# Mutating a nanobody against Cas2

Target, the bacterial CRISPR-associated endoribonuclease Cas2: MTCVVAYDIESDAVRTRLAKFLEGQGVRLQKSVFAVDVERHTFKRFLGQIEGITRKTGKVAVFRLCVGCQNNALGVGEGGERFHVF

Starting binder, a 121-residue nanobody: QVQLVESGGGLVQAGGSLRLSCAASGFTISNNNMWWYRQAPGKEREWVAAISASGSTLWYADSVKGRFTISRDNAKNTVYLQMNSLKPEDTAVYYCNVKVRTGDYDYESYWGQGTQVTVSA

A model of the two together, with the target as the first chain:
Amino acid sequence: MTCVVAYDIESDAVRTRLAKFLEGQGVRLQKSVFAVDVERHTFKRFLGQIEGITRKTGKVAVFRLCVGCQNNALGVGEGGERFHVF
Amino acid sequence: QVQLVESGGGLVQAGGSLRLSCAASGFTISNNNMWWYRQAPGKEREWVAAISASGSTLWYADSVKGRFTISRDNAKNTVYLQMNSLKPEDTAVYYCNVKVRTGDYDYESYWGQGTQVTVSA
């Protein structure tokens, strides 16, 4: 199951530790955005690991993608540009 | 001991293809995400592609999407990078990488020695 993790954390130490943890789980898409592969039965543990690192510091959003949905995800460029039609 | 050995690099003309291999030993790739990175002269190492432990999720950097394909063969404990439609900008040393869990929140990175890919105009 693909998850997208986006965060906004002011503390350098917490931000660096979260990024290092997420790098072990998947790939960086943008400065503070990762894609990770997390099994459904371990998803709650994964959220607990993020909480253990951040201790409610900053903002973290986790989006679970359905299997078919990850192929339909479209990015917008910096500045909110419209999607390209291809 | 964890070891990664890349092979399959070489000199190719633009528009050509190469297939890189990463033979792993000291661990099983079936339980690990596997990554490819590259480093061009004078530039920082950059991520290229990754494959999840299950093999069901493939990730690609924008610069290589549609041209490169990552795959694995768990029976041979080997990861592949098929590189098609090669461009001079793809010239780099290509590295295989695994991040092995060492604690609740921590991973240790292991790298191969790299294989040179050179794409001539």

The site spanned helical target residues, including Phe21, Gly24, Gln25, Gln49 and Ile53, the loop residue Gly26, and the strand residues Val27, Ala35, Val36 and Asp37. The binder's CDR1 lay near Gly26, its CDR2 on the strands and its CDR3 on the helices.

Every structure and binding outcome here was computed, not measured. Numbering is sequential along each chain, not by an antibody scheme. All mutations were in the binder, and each variant was built on and compared with the baseline, the best design so far.

## Ser52Ala, Ser54Phe and Thr57Phe

With Ser52Ala, Ser54Phe and Thr57Phe in CDR2, the modelled interface deteriorated. Both Ser52 and Thr57 had hydrogen-bonded to the target's Asp37. Phe57 instead met the target's Thr2, Val67 and Gln70, while Phe54 rested against Asp37 and Glu39. New backbone bonds to Asp37 may not have compensated for the lost hydroxyls.

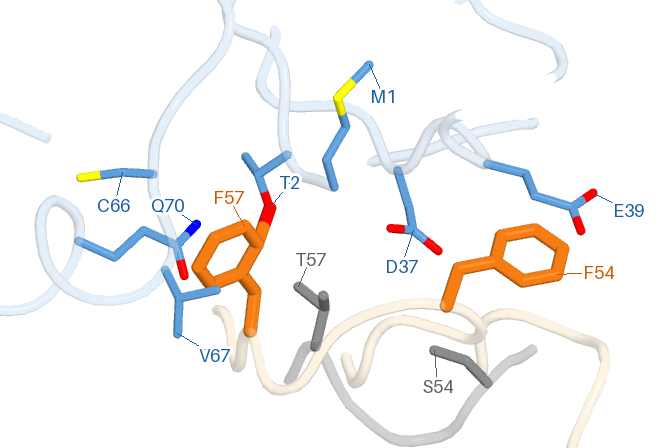
Thr57Phe and Ser54Phe near the target's Thr2, Asp37 and Glu39, with old side chains gray, new ones orange and target residues blue. In every panel, a dashed line is a polar contact in that particular model; the discussion ignores those that don't recur across predictions.

## Arg101Leu

Arg101Leu, in CDR3, improved the modelled interface and became the baseline. Arg101 had sat near the target's Arg45, also positively charged. Leucine only grazed the target's Gln49, so the gain probably came from relieving repulsion.

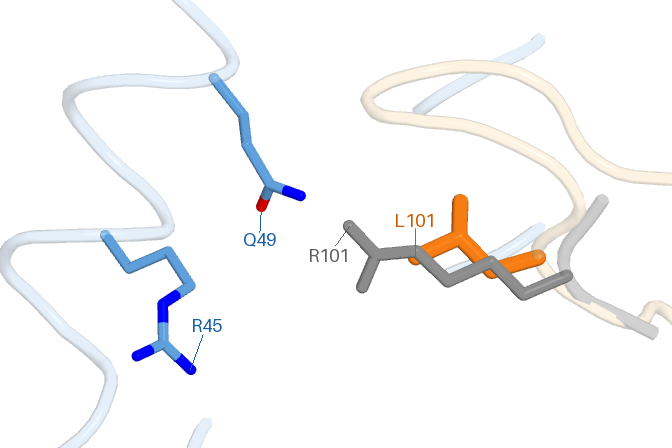
Arg101Leu beside the target's Arg45 and Gln49.

## Ser52Asn, Trp59Phe and Tyr105Val

The modelled interface improved with Ser52Asn, Trp59Phe and Tyr105Val, and all three were carried forward. Asn52 kept the bond to the target's Asp37. Phe59, in CDR2, held Val27, Ala35 and Val36, exchanging Gly26 and Asp37 for Thr2. Val105, in CDR3, kept Gln49 and Ile53 and reached Phe21.

The binder's Trp47 also gained a hydrogen bond to the target's Arg28 backbone, and its Asp106 a salt bridge with Arg17, while Asn33 lost its bond to Gln25. No single mutation could be credited.

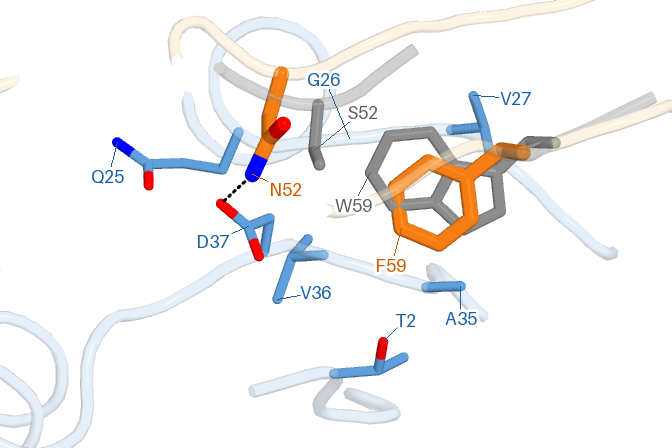
Trp59Phe and Ser52Asn beside the target's Val27, Ala35, Val36 and Asp37.

## Thr57Phe, Lys99Ile and Asp106Tyr

Combining Thr57Phe with Lys99Ile and Asp106Tyr in CDR3 made the modelled interface deteriorate sharply. No reliable binding position emerged. Thr57 had bonded to the target's Asp37, Lys99 had lain against Glu23 and Gly24, and Asp106 had paired with Arg17. Any of these polar side chains might have been missed.

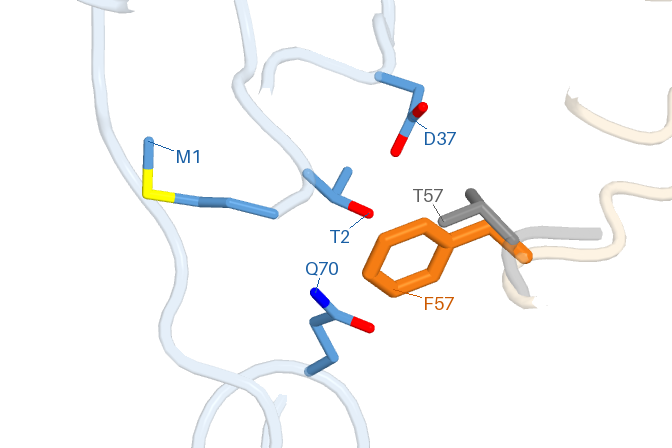
Thr57Phe, overlaid on the baseline pose, near the target's Thr2, Asp37 and Gln70.

## Trp35Asn

Trp35Asn, in CDR1, caused a large deterioration of the modelled interface, leaving the placement uncertain. Tryptophan had covered the target's Gly24 and Gly26 and hydrogen-bonded to the Gly26 backbone. Glycines leave backbone exposed to a flat ring, and asparagine was probably too small to cover it.

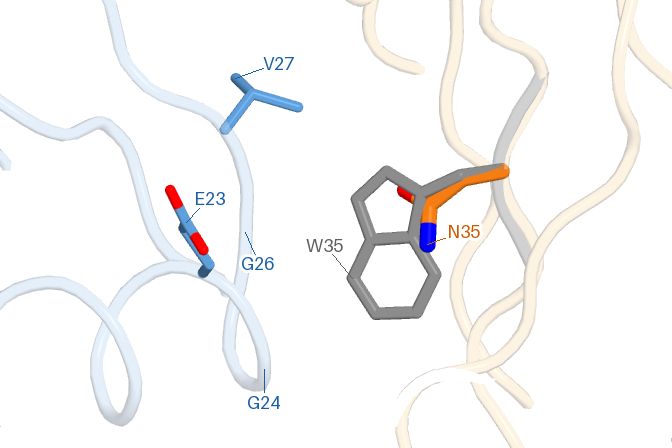
Trp35Asn, overlaid on the baseline pose, by the target's Gly24 and Gly26.

## Trp35Leu, Asn52Ala and Asp104Ser

The modelled interface deteriorated with Trp35Leu, Asn52Ala and Asp104Ser. Leu35 only brushed the target's Gly26 and Val27, and Ala52 could not hydrogen-bond to Asp37. Ser104, in CDR3, kept its backbone bond to Gln49, making the first two likelier causes. The links to Arg17 and Arg28 also vanished, though bonds to Gln25 and Asp37 appeared elsewhere.

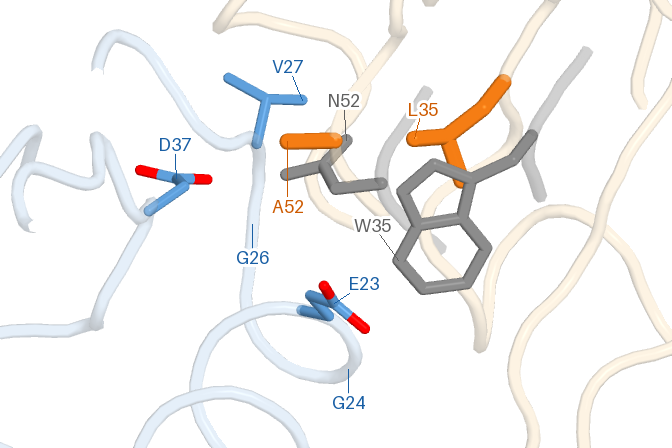
Trp35Leu and Asn52Ala near the target's Gly24, Gly26 and Asp37.

## Phe59Ser

After Phe59Ser, the modelled interface deteriorated severely, and the binder could not be placed with confidence. The ring had covered the target's Thr2, Val27, Ala35 and Val36. A small polar side chain presumably left this largely hydrophobic patch bare.

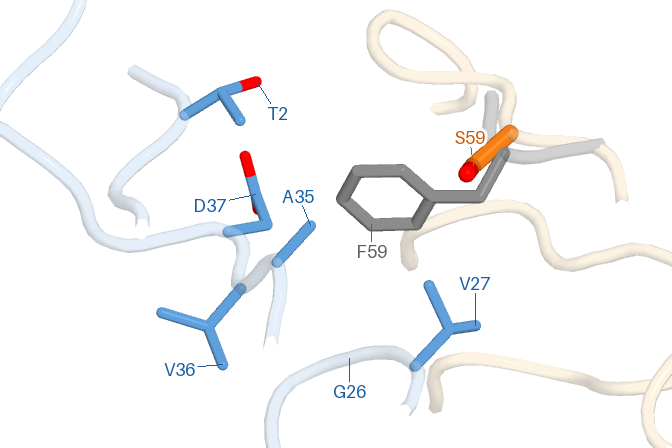
Phe59Ser, overlaid on the baseline pose, by the target's Val27, Ala35 and Val36.

## Trp35Phe, Phe59Leu and Lys99Tyr

Trp35Phe, Phe59Leu and Lys99Tyr together brought a steep deterioration in the modelled interface, with no dependable pose. Phe35 lacked the ring NH available for bonding to the target's Gly26, Leu59 offered the strands less surface, and Tyr99 removed a positive charge near Glu23. Their effects could not be separated.

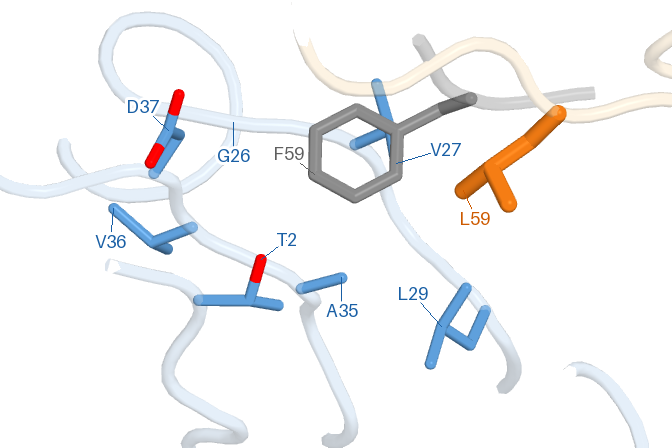
Phe59Leu near the target's Val27, Ala35 and Val36.

## Val105Pro

With Val105Pro, the modelled interface deteriorated greatly and the pose became uncertain. Valine had nestled against the target's Phe21, Gln49 and Ile53. Proline is similar in size but restricts the backbone, so it may have distorted CDR3.

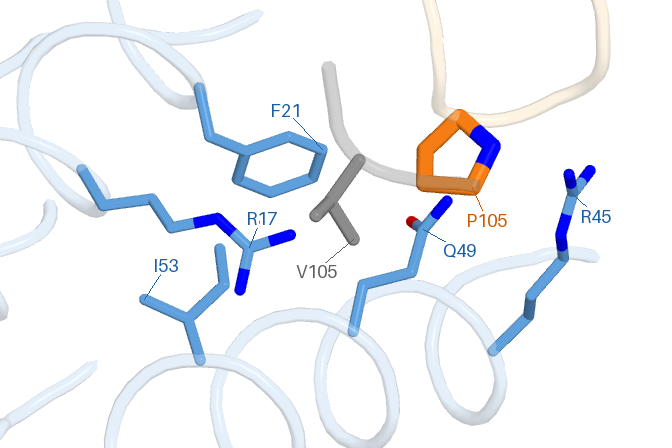
Val105Pro, overlaid on the baseline pose, by the target's Phe21, Gln49 and Ile53.

## Val105Trp

Val105Trp made the modelled interface deteriorate markedly. Tryptophan still touched the target's Phe21 and Ile53 but lost Gln49, and the neighboring binder residue Asp106 lost its salt bridge with Arg17. The bulky ring may have displaced the loop.

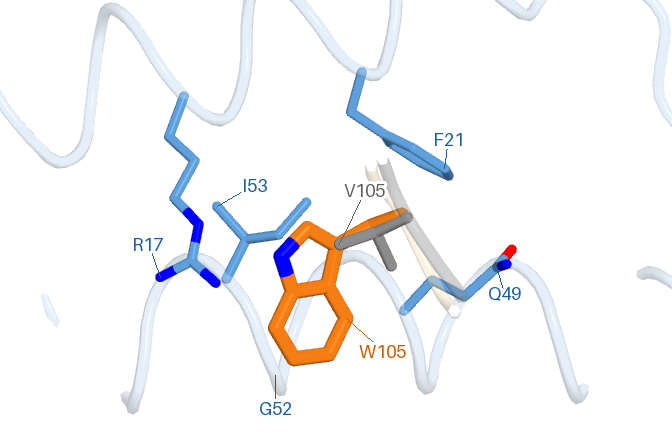
Val105Trp near the target's Arg17, Phe21 and Ile53.

## Tyr107Gly

A large deterioration of the modelled interface followed Tyr107Gly in CDR3, and no trustworthy pose remained. Tyrosine had leaned on the target's Phe21 and Gly24 and hydrogen-bonded to Gln25. Glycine removed the whole side chain and probably loosened the loop.

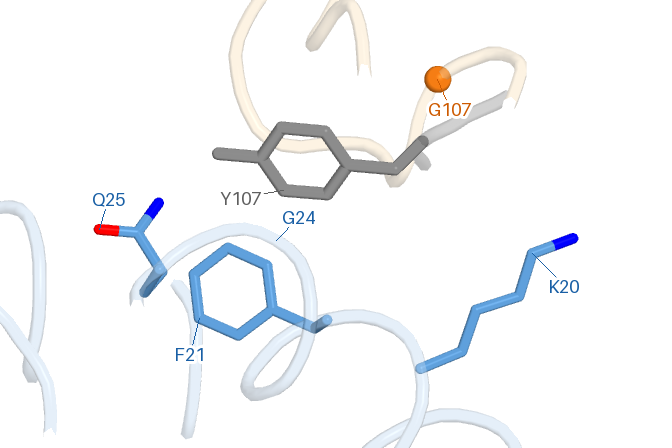
Tyr107Gly, overlaid on the baseline pose, by the target's Phe21, Gly24 and Gln25.

## Asp104Ser, Val105Asp and Tyr107Thr

Under Asp104Ser, Val105Asp and Tyr107Thr, the modelled interface deteriorated sharply, and the binder moved to a different pose. Ser104 bonded to the target's Arg15. Asp105 bonded to Tyr7 and Ser32 and formed a salt bridge with Arg28, which Thr107 only skimmed. These polar contacts apparently could not replace the hydrophobic ones around Phe21.

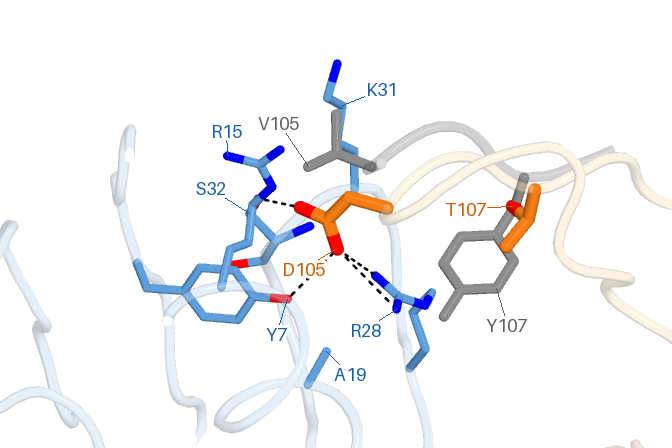
Val105Asp and Tyr107Thr near the target's Tyr7, Arg28 and Ser32, with the old binder overlaid on the new pose.

## Tyr107Leu

The modelled interface deteriorated heavily with Tyr107Leu, leaving the binder's position unresolved. Leucine offered neither a flat ring for the target's Phe21 and Gly24 nor a hydroxyl for Gln25. Hydrophobicity alone seemed insufficient here.

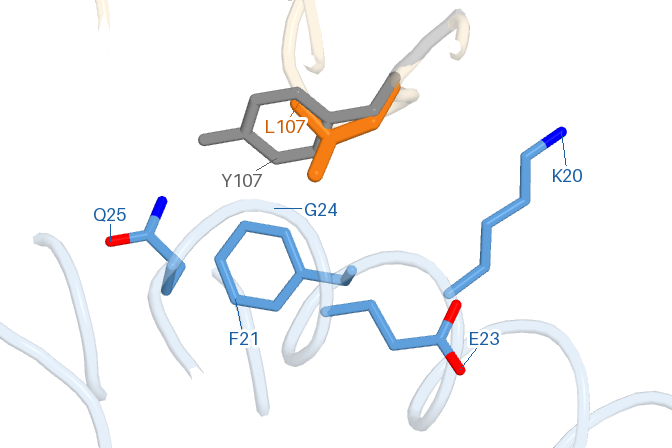
Tyr107Leu, overlaid on the baseline pose, by the target's Phe21, Gly24 and Gln25.

## Asn52Tyr

Asn52Tyr produced a major deterioration in the modelled interface. Tyrosine reached the target's Gly26 and Val36 and bonded to the Ala35 backbone, but no longer bonded to Asp37. The binder's Thr57 also lost Asp37, and Trp47 lost Arg28. Despite new contacts elsewhere, the ring seemed to disrupt its neighbors.

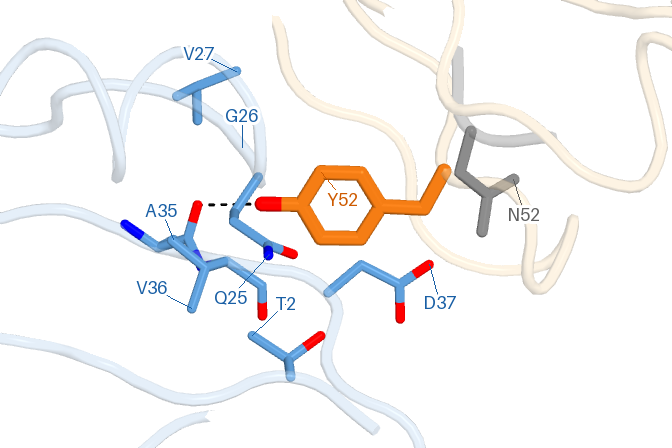
Asn52Tyr beside the target's Gly26, Ala35, Val36 and Asp37.

## Phe59Trp, Leu101Arg and Val105Tyr

The modelled interface deteriorated when Phe59Trp, Leu101Arg and Val105Tyr restored three starting residues. Arg101 again approached the target's Arg45, Tyr105 lost Phe21, and Trp59 traded Thr2 for Gly26 and Asp37. The bonds from Trp47 to Arg28 and Thr57 to Asp37 disappeared. Renewed repulsion probably contributed, though it was not isolated here.

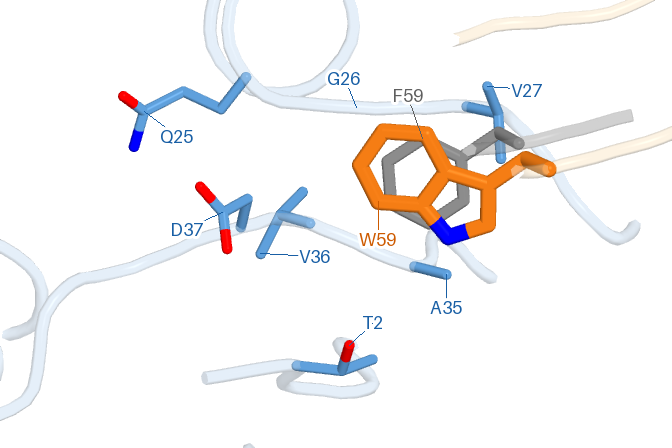
Phe59Trp beside the target's Thr2, Gly26, Val27 and Asp37.

## Asn52Thr

With Asn52Thr, the modelled interface deteriorated. Threonine still touched and hydrogen-bonded to the target's Asp37, so the contacts did not explain the loss.

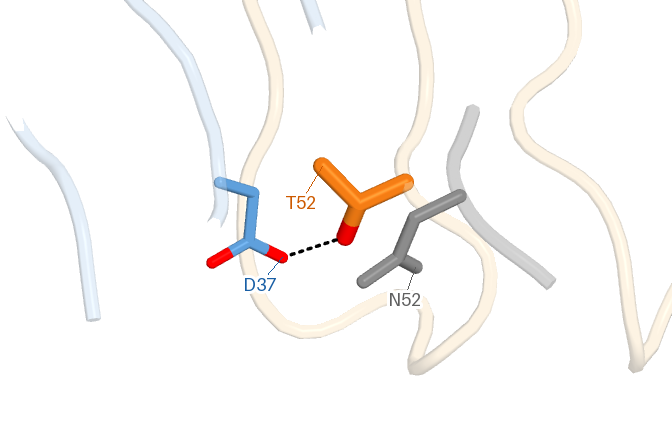
Asn52Thr beside the target's Asp37.

## Phe59Lys

Phe59Lys led to a severe deterioration of the modelled interface, and no convincing pose was found. A flexible, charged side chain probably made a poor cover for the target's Val27, Ala35 and Val36, even with Asp37 nearby.

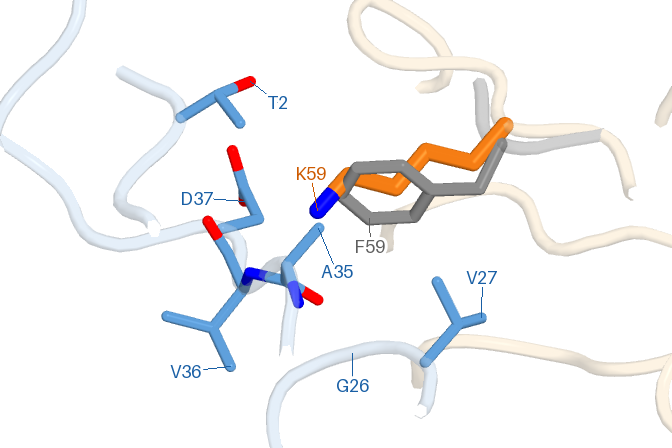
Phe59Lys, overlaid on the baseline pose, by the target's Val27, Ala35, Val36 and Asp37.

## Asn52His

Asn52His made the modelled interface deteriorate. Histidine preserved both the contact and the hydrogen bond with the target's Asp37. Asparagine's shape may simply have fitted better, but the contacts showed no clear cause.

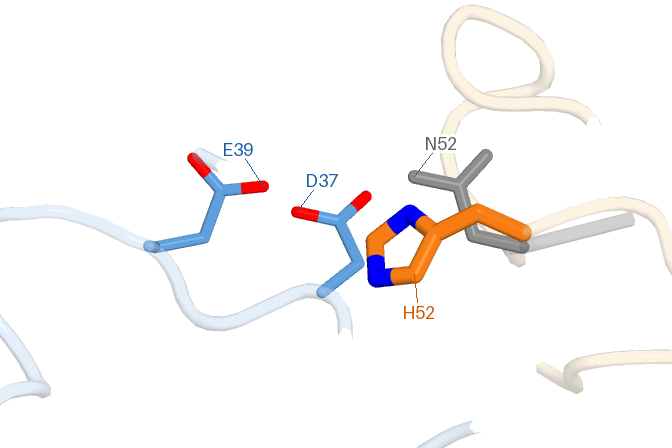
Asn52His near the target's Asp37 and Glu39.

## What this target wants

The best design carried Ser52Asn, Trp59Phe, Arg101Leu and Tyr105Val. Its modelled interface was predicted with confidence and improved on the start.

Final sequence: QVQLVESGGGLVQAGGSLRLSCAASGFTISNNNMWWYRQAPGKEREWVAAINASGSTLFYADSVKGRFTISRDNAKNTVYLQMNSLKPEDTAVYYCNVKVLTGDVDYESYWGQGTQVTVSA

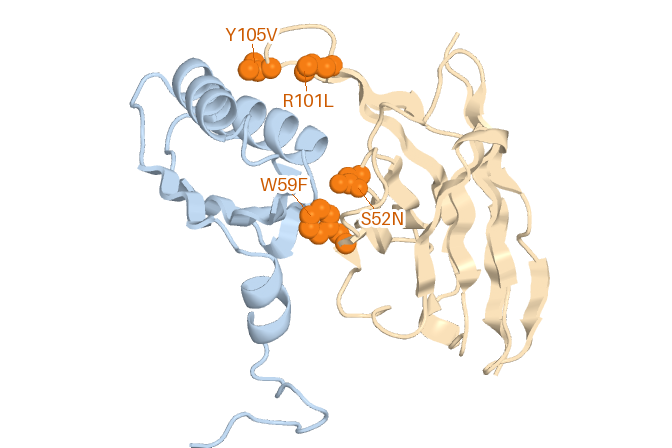
The final complex, with the target pale blue, the binder pale orange and side chains differing from the start as orange spheres.

The predictions favored three aromatic anchors on the binder: Trp35 over the target's Gly24 and Gly26, Phe59 on the hydrophobic strand patch, and Tyr107 against Phe21, bonded to Gln25. At binder position 105, compact, hydrophobic valine suited the target's Phe21 and Ile53, whereas proline and tryptophan fared badly.

At the target's Asp37, they favored small hydrogen-bond donors, with asparagine at binder position 52 outperforming threonine, histidine and tyrosine. The binder's Thr57, Lys99 and Asp106 looked worth keeping, though they were only changed in combinations, as did the framework residue Trp47, which was never mutated.

The predictions disfavored a positive charge at position 101 near the target's Arg45, bulky rings at 52, and non-aromatic replacements for the three anchors.